# Fitting a minibinder to a Tamlana TonB-dependent receptor

A binder for this site had to cover greasy surface while accommodating the charges beside it. The target, a TonB-dependent receptor from Tamlana (possibly just one domain of it), presented a helix with exposed F107, L110 and L114 side chains, and loops that mixed aromatic, acidic and basic residues.

Target sequence: MKHFLIALSFVFTGTLFAQNSNTISGELFDAELENTPLAFAEVLIKETGEKTLTNAEGSFKLNATQNTDYTLVFSFAGYDNKEVSIKTASKGNKTLKVMLHAKTISFEDLAMALAKAENKTTTPNN

Starting 90-residue minibinder: SEEIREAKREEAEEELLDTIEYLIDEFGLSKDYKLMSSQTPDGNVARFFAFISLPNGQTVIIRAVLIFDPDDDNNPDLIIEFHLKDPDDN

The predicted pose of the binder on its target:
Amino acid sequence: MKHFLIALSFVFTGTLFAQNSNTISGELFDAELENTPLAFAEVLIKETGEKTLTNAEGSFKLNATQNTDYTLVFSFAGYDNKEVSIKTASKGNKTLKVMLHAKTISFEDLAMALAKAENKTTTPNN
Amino acid sequence: SEEIREAKREEAEEELLDTIEYLIDEFGLSKDYKLMSSQTPDGNVARFFAFISLPNGQTVIIRAVLIFDPDDDNNPDLIIEFHLKDPDDN
Repeated sequence: MKHFLIALSFVFTGTLFAQNSNTISGELFDAELENTPLAFAEVLIKETGEKTLTNAEGSFKLNATQNTDYTLVFSFAGYDNKEVSIKTASKGNKTLKVMLHAKTISFEDLAMALAKAENKTTTPNN
Repeated sequence: SEEIREAKREEAEEELLDTIEYLIDEFGLSKDYKLMSSQTPDGNVARFFAFISLPNGQTVIIRAVLIFDPDDDNNPDLIIEFHLKDPDDN
């Protein structure tokens, strides 16, 4: 009878893992041009360190666990980072719509900063 | 009309390159800048980026965004924006 009980334990363990898988998905846009997707931005799950890039449509998918709280960090060079908190469902999640704001300075402020950096001490090679 | 759109994208990239050359010449910046570009799948938005590293560790980012009206290829909007990135930032 002891061997019969051991076999039942393995079956229960396997089925529990299969029920926890989930997918987080969404789309990333430029906030100033809200109909324009942002391609190749990084999406990071803060809690797990898993990350991906948005595609040409601004879309992303990440593997996750159902019924779990996650913090997503969206980043792209020259844009402000954005954090979005979500809780995954037991089945399909709502598709996220996220916008990033471009960081900008005026040309005049750029020119002032460049003059202050004294870039004339570099040796131009043209 | 794809021919018109390609010509407009080339013009936008030339505007970006002219802006880069102006900044390099005026402020003595490095000529070893990096370029990046992308388009949306429908071709309605093209983005062109330039990254110029400064000796102090900052990066000048120049972004040109070209936006087509789906109904008029001849009059896209061009937006040129600037950012000065710190070494430990985006």

All structures and outcomes here came from a structural model and remain unverified predictions. Each design was made from, and compared with, the best one so far, called the reference. Edited positions always belong to the binder.

## The binder's tail and the face against the target helix

The first edit, D89→L, replaced an aspartate in the binder's tail that formed a salt bridge with target K103. It was predicted to impair binding severely, and the model found no convincing placement for the binder. Leucine cannot pair with lysine, so the lost charge was a plausible cause.

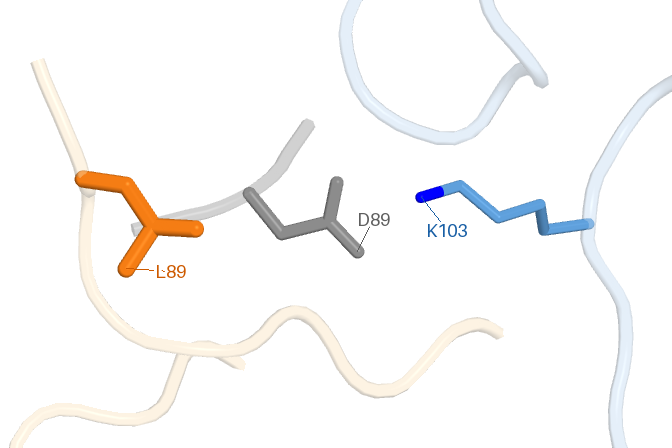
D89→L overlaid on the reference pose near target K103, with the old side chain gray, the new one orange and the target blue. Throughout, dashed lines are the polar contacts of just the one model drawn; the text counts only contacts that most of the models share.

V60→L enlarged a strand 3 residue that rested against target L110. This design came out far behind in the prediction, with no reliable pose. Both side chains are hydrophobic, but valine is shorter and branches next to the backbone, which suits a strand. The space probably called for that compact shape.

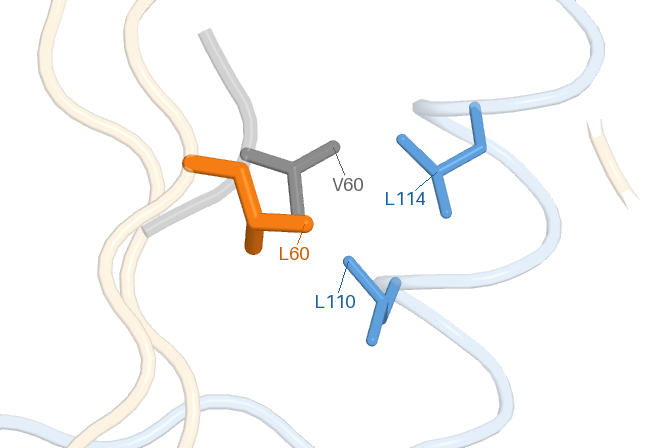
V60→L beside target L110 and L114.

On strand 4, L84→H changed a leucine that only grazed target I105, L110 and A113. By the model, the design was much less likely to bind, and its position on the target became uncertain. Even a light contact may have been a poor place for a polar ring, given such nonpolar neighbors.

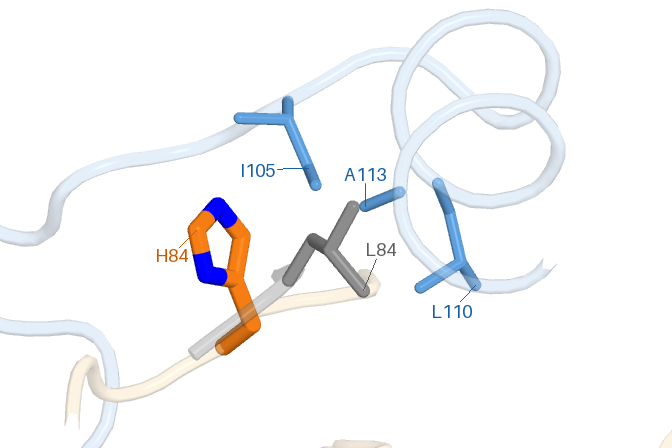
L84→H with target I105, L110 and A113.

F27→N removed an aromatic ring from binder helix 1, where it lay across target A111, L114 and A115. The edit was predicted to be very damaging, leaving no dependable complex. Alanines leave a shallow hydrophobic surface that a ring can cover and a small amide presumably could not.

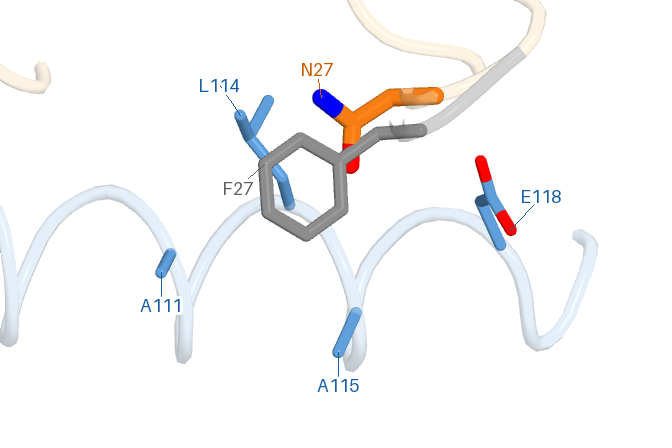
F27→N facing target A111, L114, A115 and E118.

F27→M put a flexible hydrophobic chain in place of the same ring. This design also fell far behind in the prediction and lacked a settled pose. Together, the two substitutions suggested that the patch needed the broad, rigid shape of phenylalanine as well as its hydrophobicity.

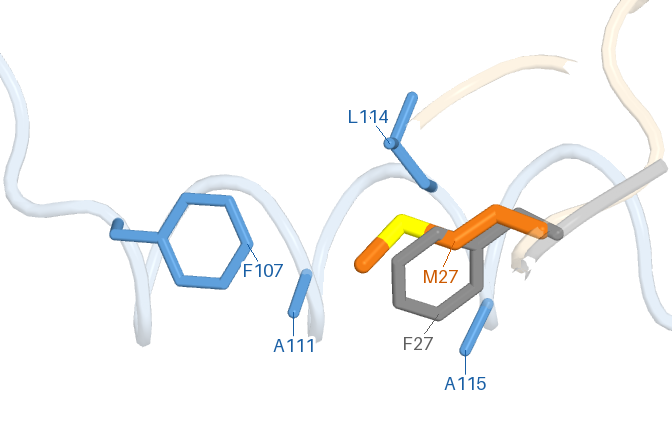
F27→M near target F107, A111, L114 and A115.

## Strand 2 and the rim of the interface

F48→W enlarged a strand 2 residue that had no consistent contact with the target. The edit was predicted to improve binding, and W48 entered the reference. The tryptophan made no lasting contact either, and binder M36 lost its packing against target F76. The contacts did not explain the gain, though an effect on the binder's own fold was possible.

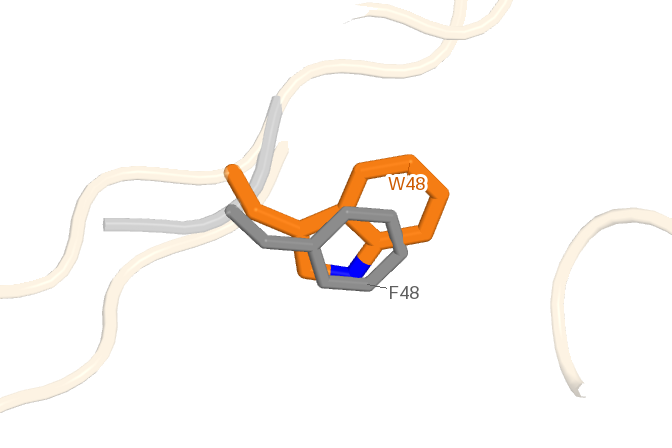
F48→W, with no target residue close enough to show.

N90→E altered the binder's last residue, which in this reference just brushed target F76, Y79, N81 and K103. The model judged the design far less likely to bind and could not place it with confidence. Such faint contacts offered little explanation for so large an effect.

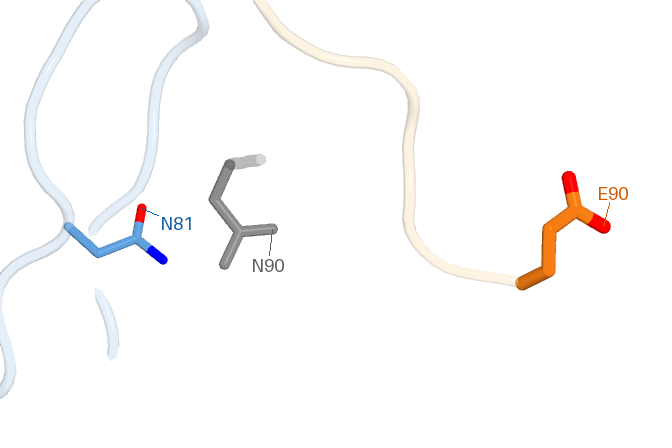
N90→E overlaid on the reference pose near target N81.

In helix 1, E26→L replaced a glutamate lying at the edge of contact with target E118. The prediction put this design far behind, without a trustworthy pose. Removing an acid near another acid might have seemed helpful, but this rim position may have needed a polar side chain that could stay in water.

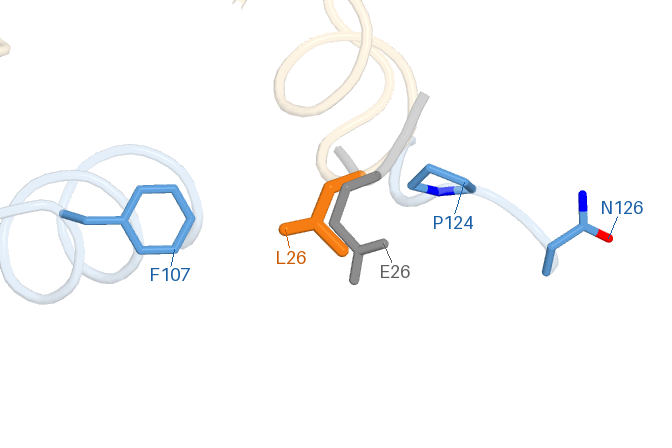
E26→L with target F107, P124 and N126.

V45→I added one carbon to a strand 2 residue that sat against target T36. It was predicted to impair binding. Isoleucine still reached T36, but nearby binder R47 lost its hydrogen bond to that threonine, perhaps because the extra bulk shifted the fit against the target loop.

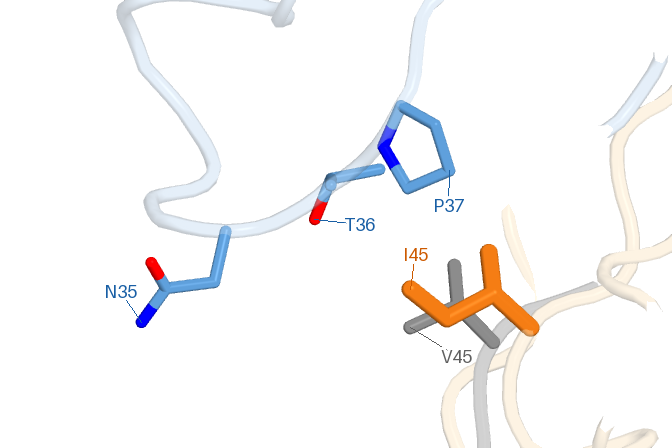
V45→I alongside target N35, T36 and P37.

V45→S made the same neighbor of target T36 smaller and polar. The predicted damage was much greater. Serine gave up the packing on T36 and only skimmed target P37, and the hydrogen bond from binder R47 to T36 again disappeared. Valine seemed to supply about the right amount of nonpolar bulk.

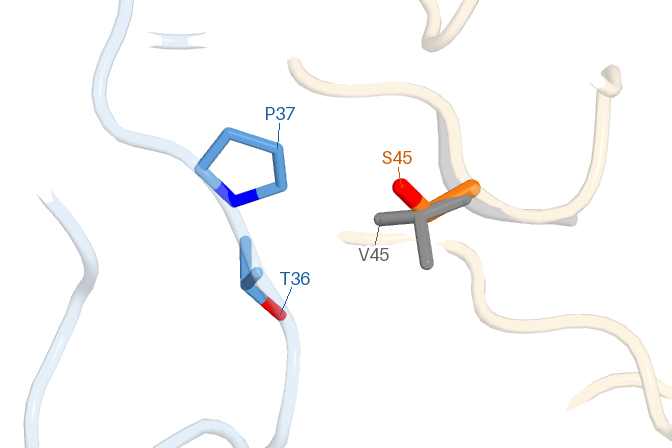
V45→S next to target T36 and P37.

## The target's acidic residues and the binder's last strands

E26→R + E81→R reversed two charges. Binder E26 had scarcely reached target E118, while E81, on strand 4, lay against target T104. The design came out ahead in the prediction, and both arginines were carried forward.

R26 formed a salt bridge with target E118, and R81 formed one with target E32 while keeping the T104 contact. Binder R63 also paired with E32 and binder F49 met target F40, although the bridge from binder D89 to target K103 was lost. Better charge matching was the likely reason, but neither edit could be credited alone.

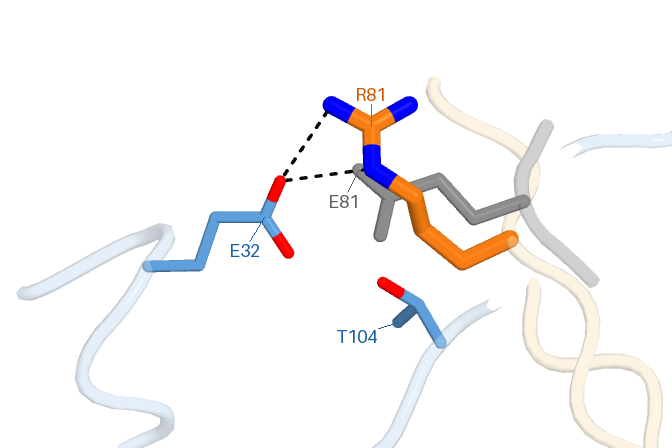
E81→R with target E32 and T104.

V60→F + F82→N changed two residues that touched target L110. Binder F82 also contacted target F107 and made a backbone-to-backbone hydrogen bond with target I105. The pair was predicted to be severely damaging, and no credible pose emerged. Phenylalanine may have crowded position 60, as leucine seemed to, while asparagine removed hydrophobic cover at 82. Their shares of the loss could not be separated.

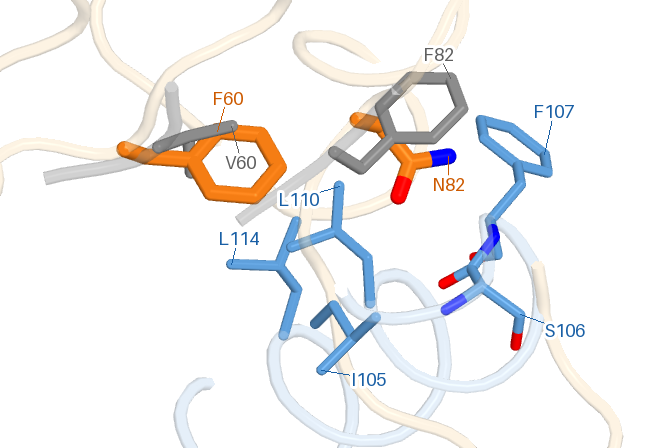
V60→F + F82→N overlaid on the reference pose near target I105, S106, F107, L110 and L114.

R63→E reversed a charge on strand 3. The arginine had formed salt bridges with target D30 and E32, and had both packed against and hydrogen-bonded to target Y79. The edit was predicted to be advantageous and became part of the reference.

E63 kept a hydrogen bond to Y79, despite sitting near the like charge of D30. Binder R81 now bridged to D30 and lay against target L33, and binder L29 gained contact with target L114, though binder L23 and R47 lost some contacts. With binder R47 and R81 already serving this acidic patch, R63 may have been one positive charge too many. A residue's own contacts can be a poor guide when its neighbors rearrange.

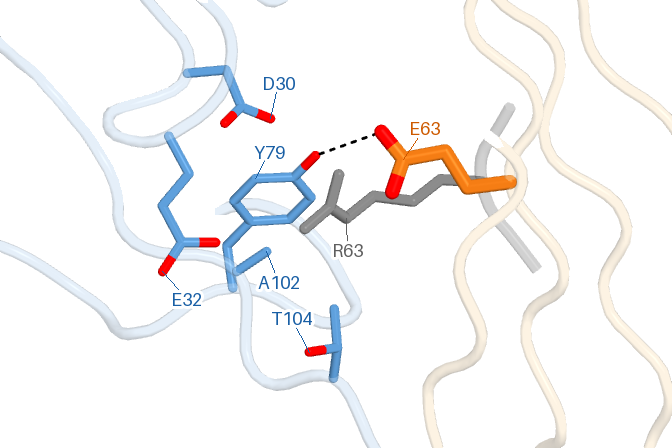
R63→E among target D30, E32, Y79, A102 and T104.

F82→L changed only the strand 4 ring that met target F107 and L110, beside the backbone bond to target I105. By the model, this design was less likely to bind. Leucine retained all those contacts, but binder F27 lost touch with target A115. The larger ring probably filled the space better and helped seat the binder along the target helix.

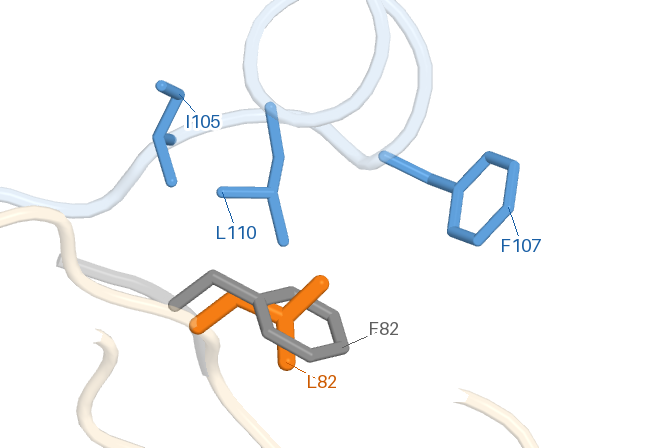
F82→L against target I105, F107 and L110.

## Around target F76 and Y79 and the nearby loops

R47→L + F49→S altered two side chains on the same face of strand 2. R47 had made a salt bridge with target D30 and hydrogen bonds to target Y79 and the backbone of target P37, while F49 had rested on target F76 and Y79. The design landed far behind in the prediction.

L47 only brushed target T36 and P37, and S49 made no stable contact. Binder S38 and K85 also came away from target F40 and A77, respectively. Losing a polar network and aromatic packing together probably accounted for the drop.

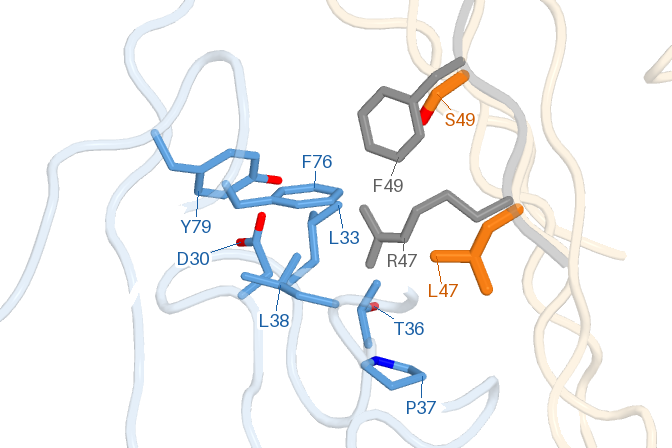
R47→L + F49→S with target D30, L33, T36, P37, L38, F76 and Y79.

Q39→L + F49→R combined an edit on strand 1, where glutamine grazed target A56, with another replacement of the ring on target F76 and Y79. The pair was predicted to improve binding, and both edits joined the reference.

L39 stayed marginal, whereas R49 lay against F76 and hydrogen-bonded to the backbone of target A77. Binder E63 and I67 gained packing on target Y79 and L33, respectively, while binder M36 left target F40. Arginine can pack along a ring and still donate a hydrogen bond, which may have helped, but a contribution from L39 could not be excluded.

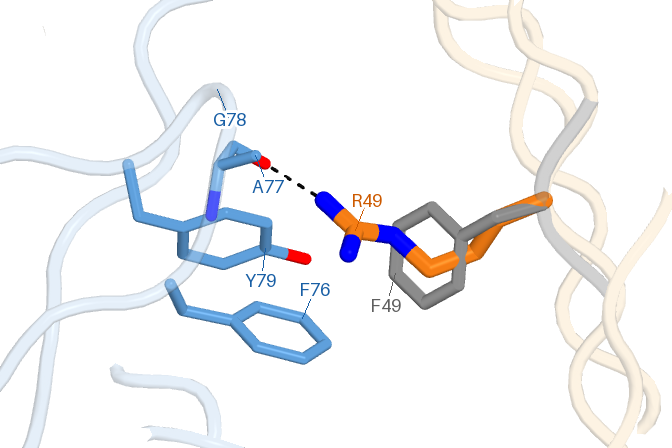
F49→R beside target F76, A77, G78 and Y79.

P55→I + E63→R replaced a loop proline that had no regular target contact, along with the glutamate that sat near target D30 and packed on and hydrogen-bonded to target Y79. The model rated this design much less likely to bind.

I55 hardly reached target K120. R63 packed on Y79 without the hydrogen bond, binder R81 lost its bridge to D30, and binder R49 and I61 lost their contacts with target A77. This fitted the idea of crowded arginines, although removing the proline may also have unsettled the binder's loop.

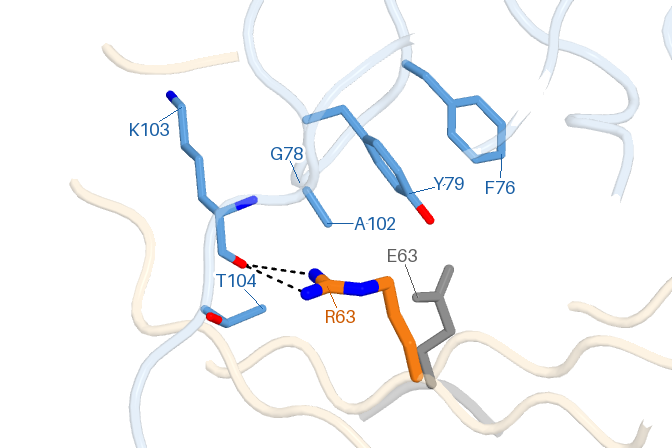
E63→R near target F76, G78, Y79, A102, K103 and T104.

P41→E + N90→D introduced two acids. Binder P41 had rested against target E57, and binder N90 had lightly touched target F76, A77, G78 and N81. The pair was predicted to be tolerated, with essentially no change, so the reference was kept.

E41 made a backbone hydrogen bond to E57 but also brought like charges together, and these effects may have cancelled. D90 only grazed N81. Its acceptance here suggested that charge alone did not explain the earlier result with N90→E.

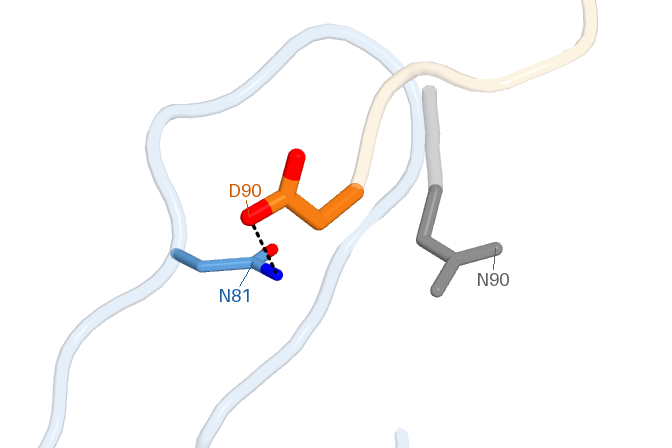
N90→D near target N81.

R49→V shortened the side chain that lay on target F76 and bonded to the backbone of target A77. This design came out behind in the prediction. Valine contacted target F40 and F76 but could not supply the hydrogen bond, and binder I67 lost its contact with target L33. Packing gained elsewhere did not compensate, suggesting that arginine's reach and polar tip mattered.

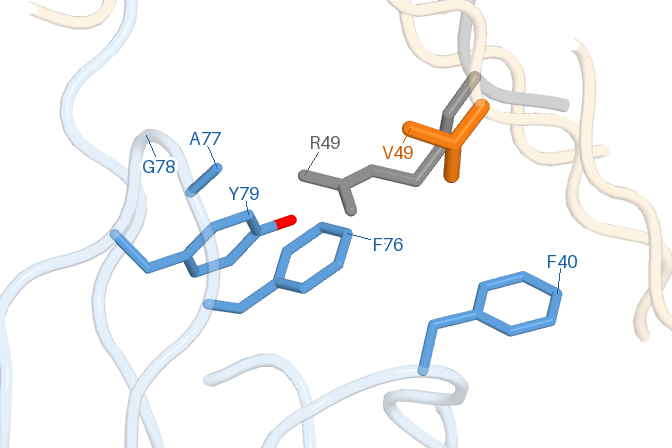
R49→V with target F40, F76, A77, G78 and Y79.

## What the target wanted from a binder

The best design carried E26→R + Q39→L + F48→W + F49→R + R63→E + E81→R. It was predicted to be far more likely to bind than the starting design, with a confidently modelled interface.

Final sequence: SEEIREAKREEAEEELLDTIEYLIDRFGLSKDYKLMSSLTPDGNVARWRAFISLPNGQTVIIEAVLIFDPDDDNNPDLIIRFHLKDPDDN

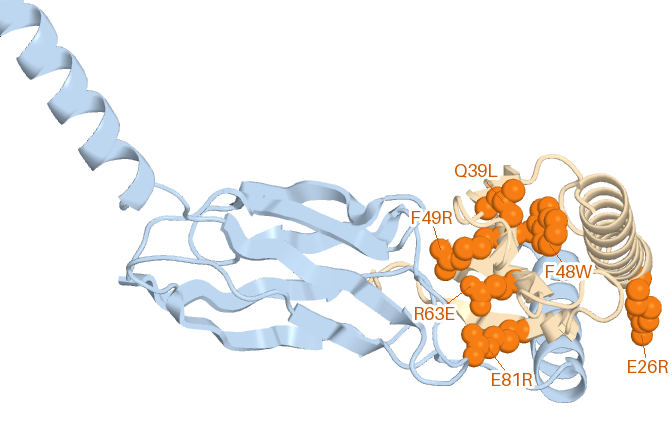
The final complex, with the target pale blue, the binder pale orange and the side chains that differ from the start shown as orange spheres.

Along the target helix, the predictions favored closely fitted hydrophobic side chains: phenylalanine at binder positions 27 and 82, compact valine at 60 and leucine at 84. The backbone of binder F82 also paired with target I105, while binder Y22, L23, L29 and L54 added cover over target F107 and L114.

Across the target's loops, they favored a balanced polar network. Binder R47 and R81 engaged target D30, R81 also reached target E32, and binder E63 bonded to target Y79. Binder R49 combined packing on target F76 with a hydrogen bond to the A77 backbone. Valine was preferred at binder position 45 and aspartate at 89, whose bridge to target K103 was present in the final model. W48 helped for no visible reason, whereas R26 and L39 were never tested alone and made no firm contact in the final complex.

The predictions argued against resizing the fitted hydrophobic residues or making them polar, even through edits as mild as V60→L or F82→L. They also disfavored leucine at binder positions 26 and 89, glutamate at 90, short side chains at 49, and arginine at 63 once R47 and R81 already faced the target's acidic patch.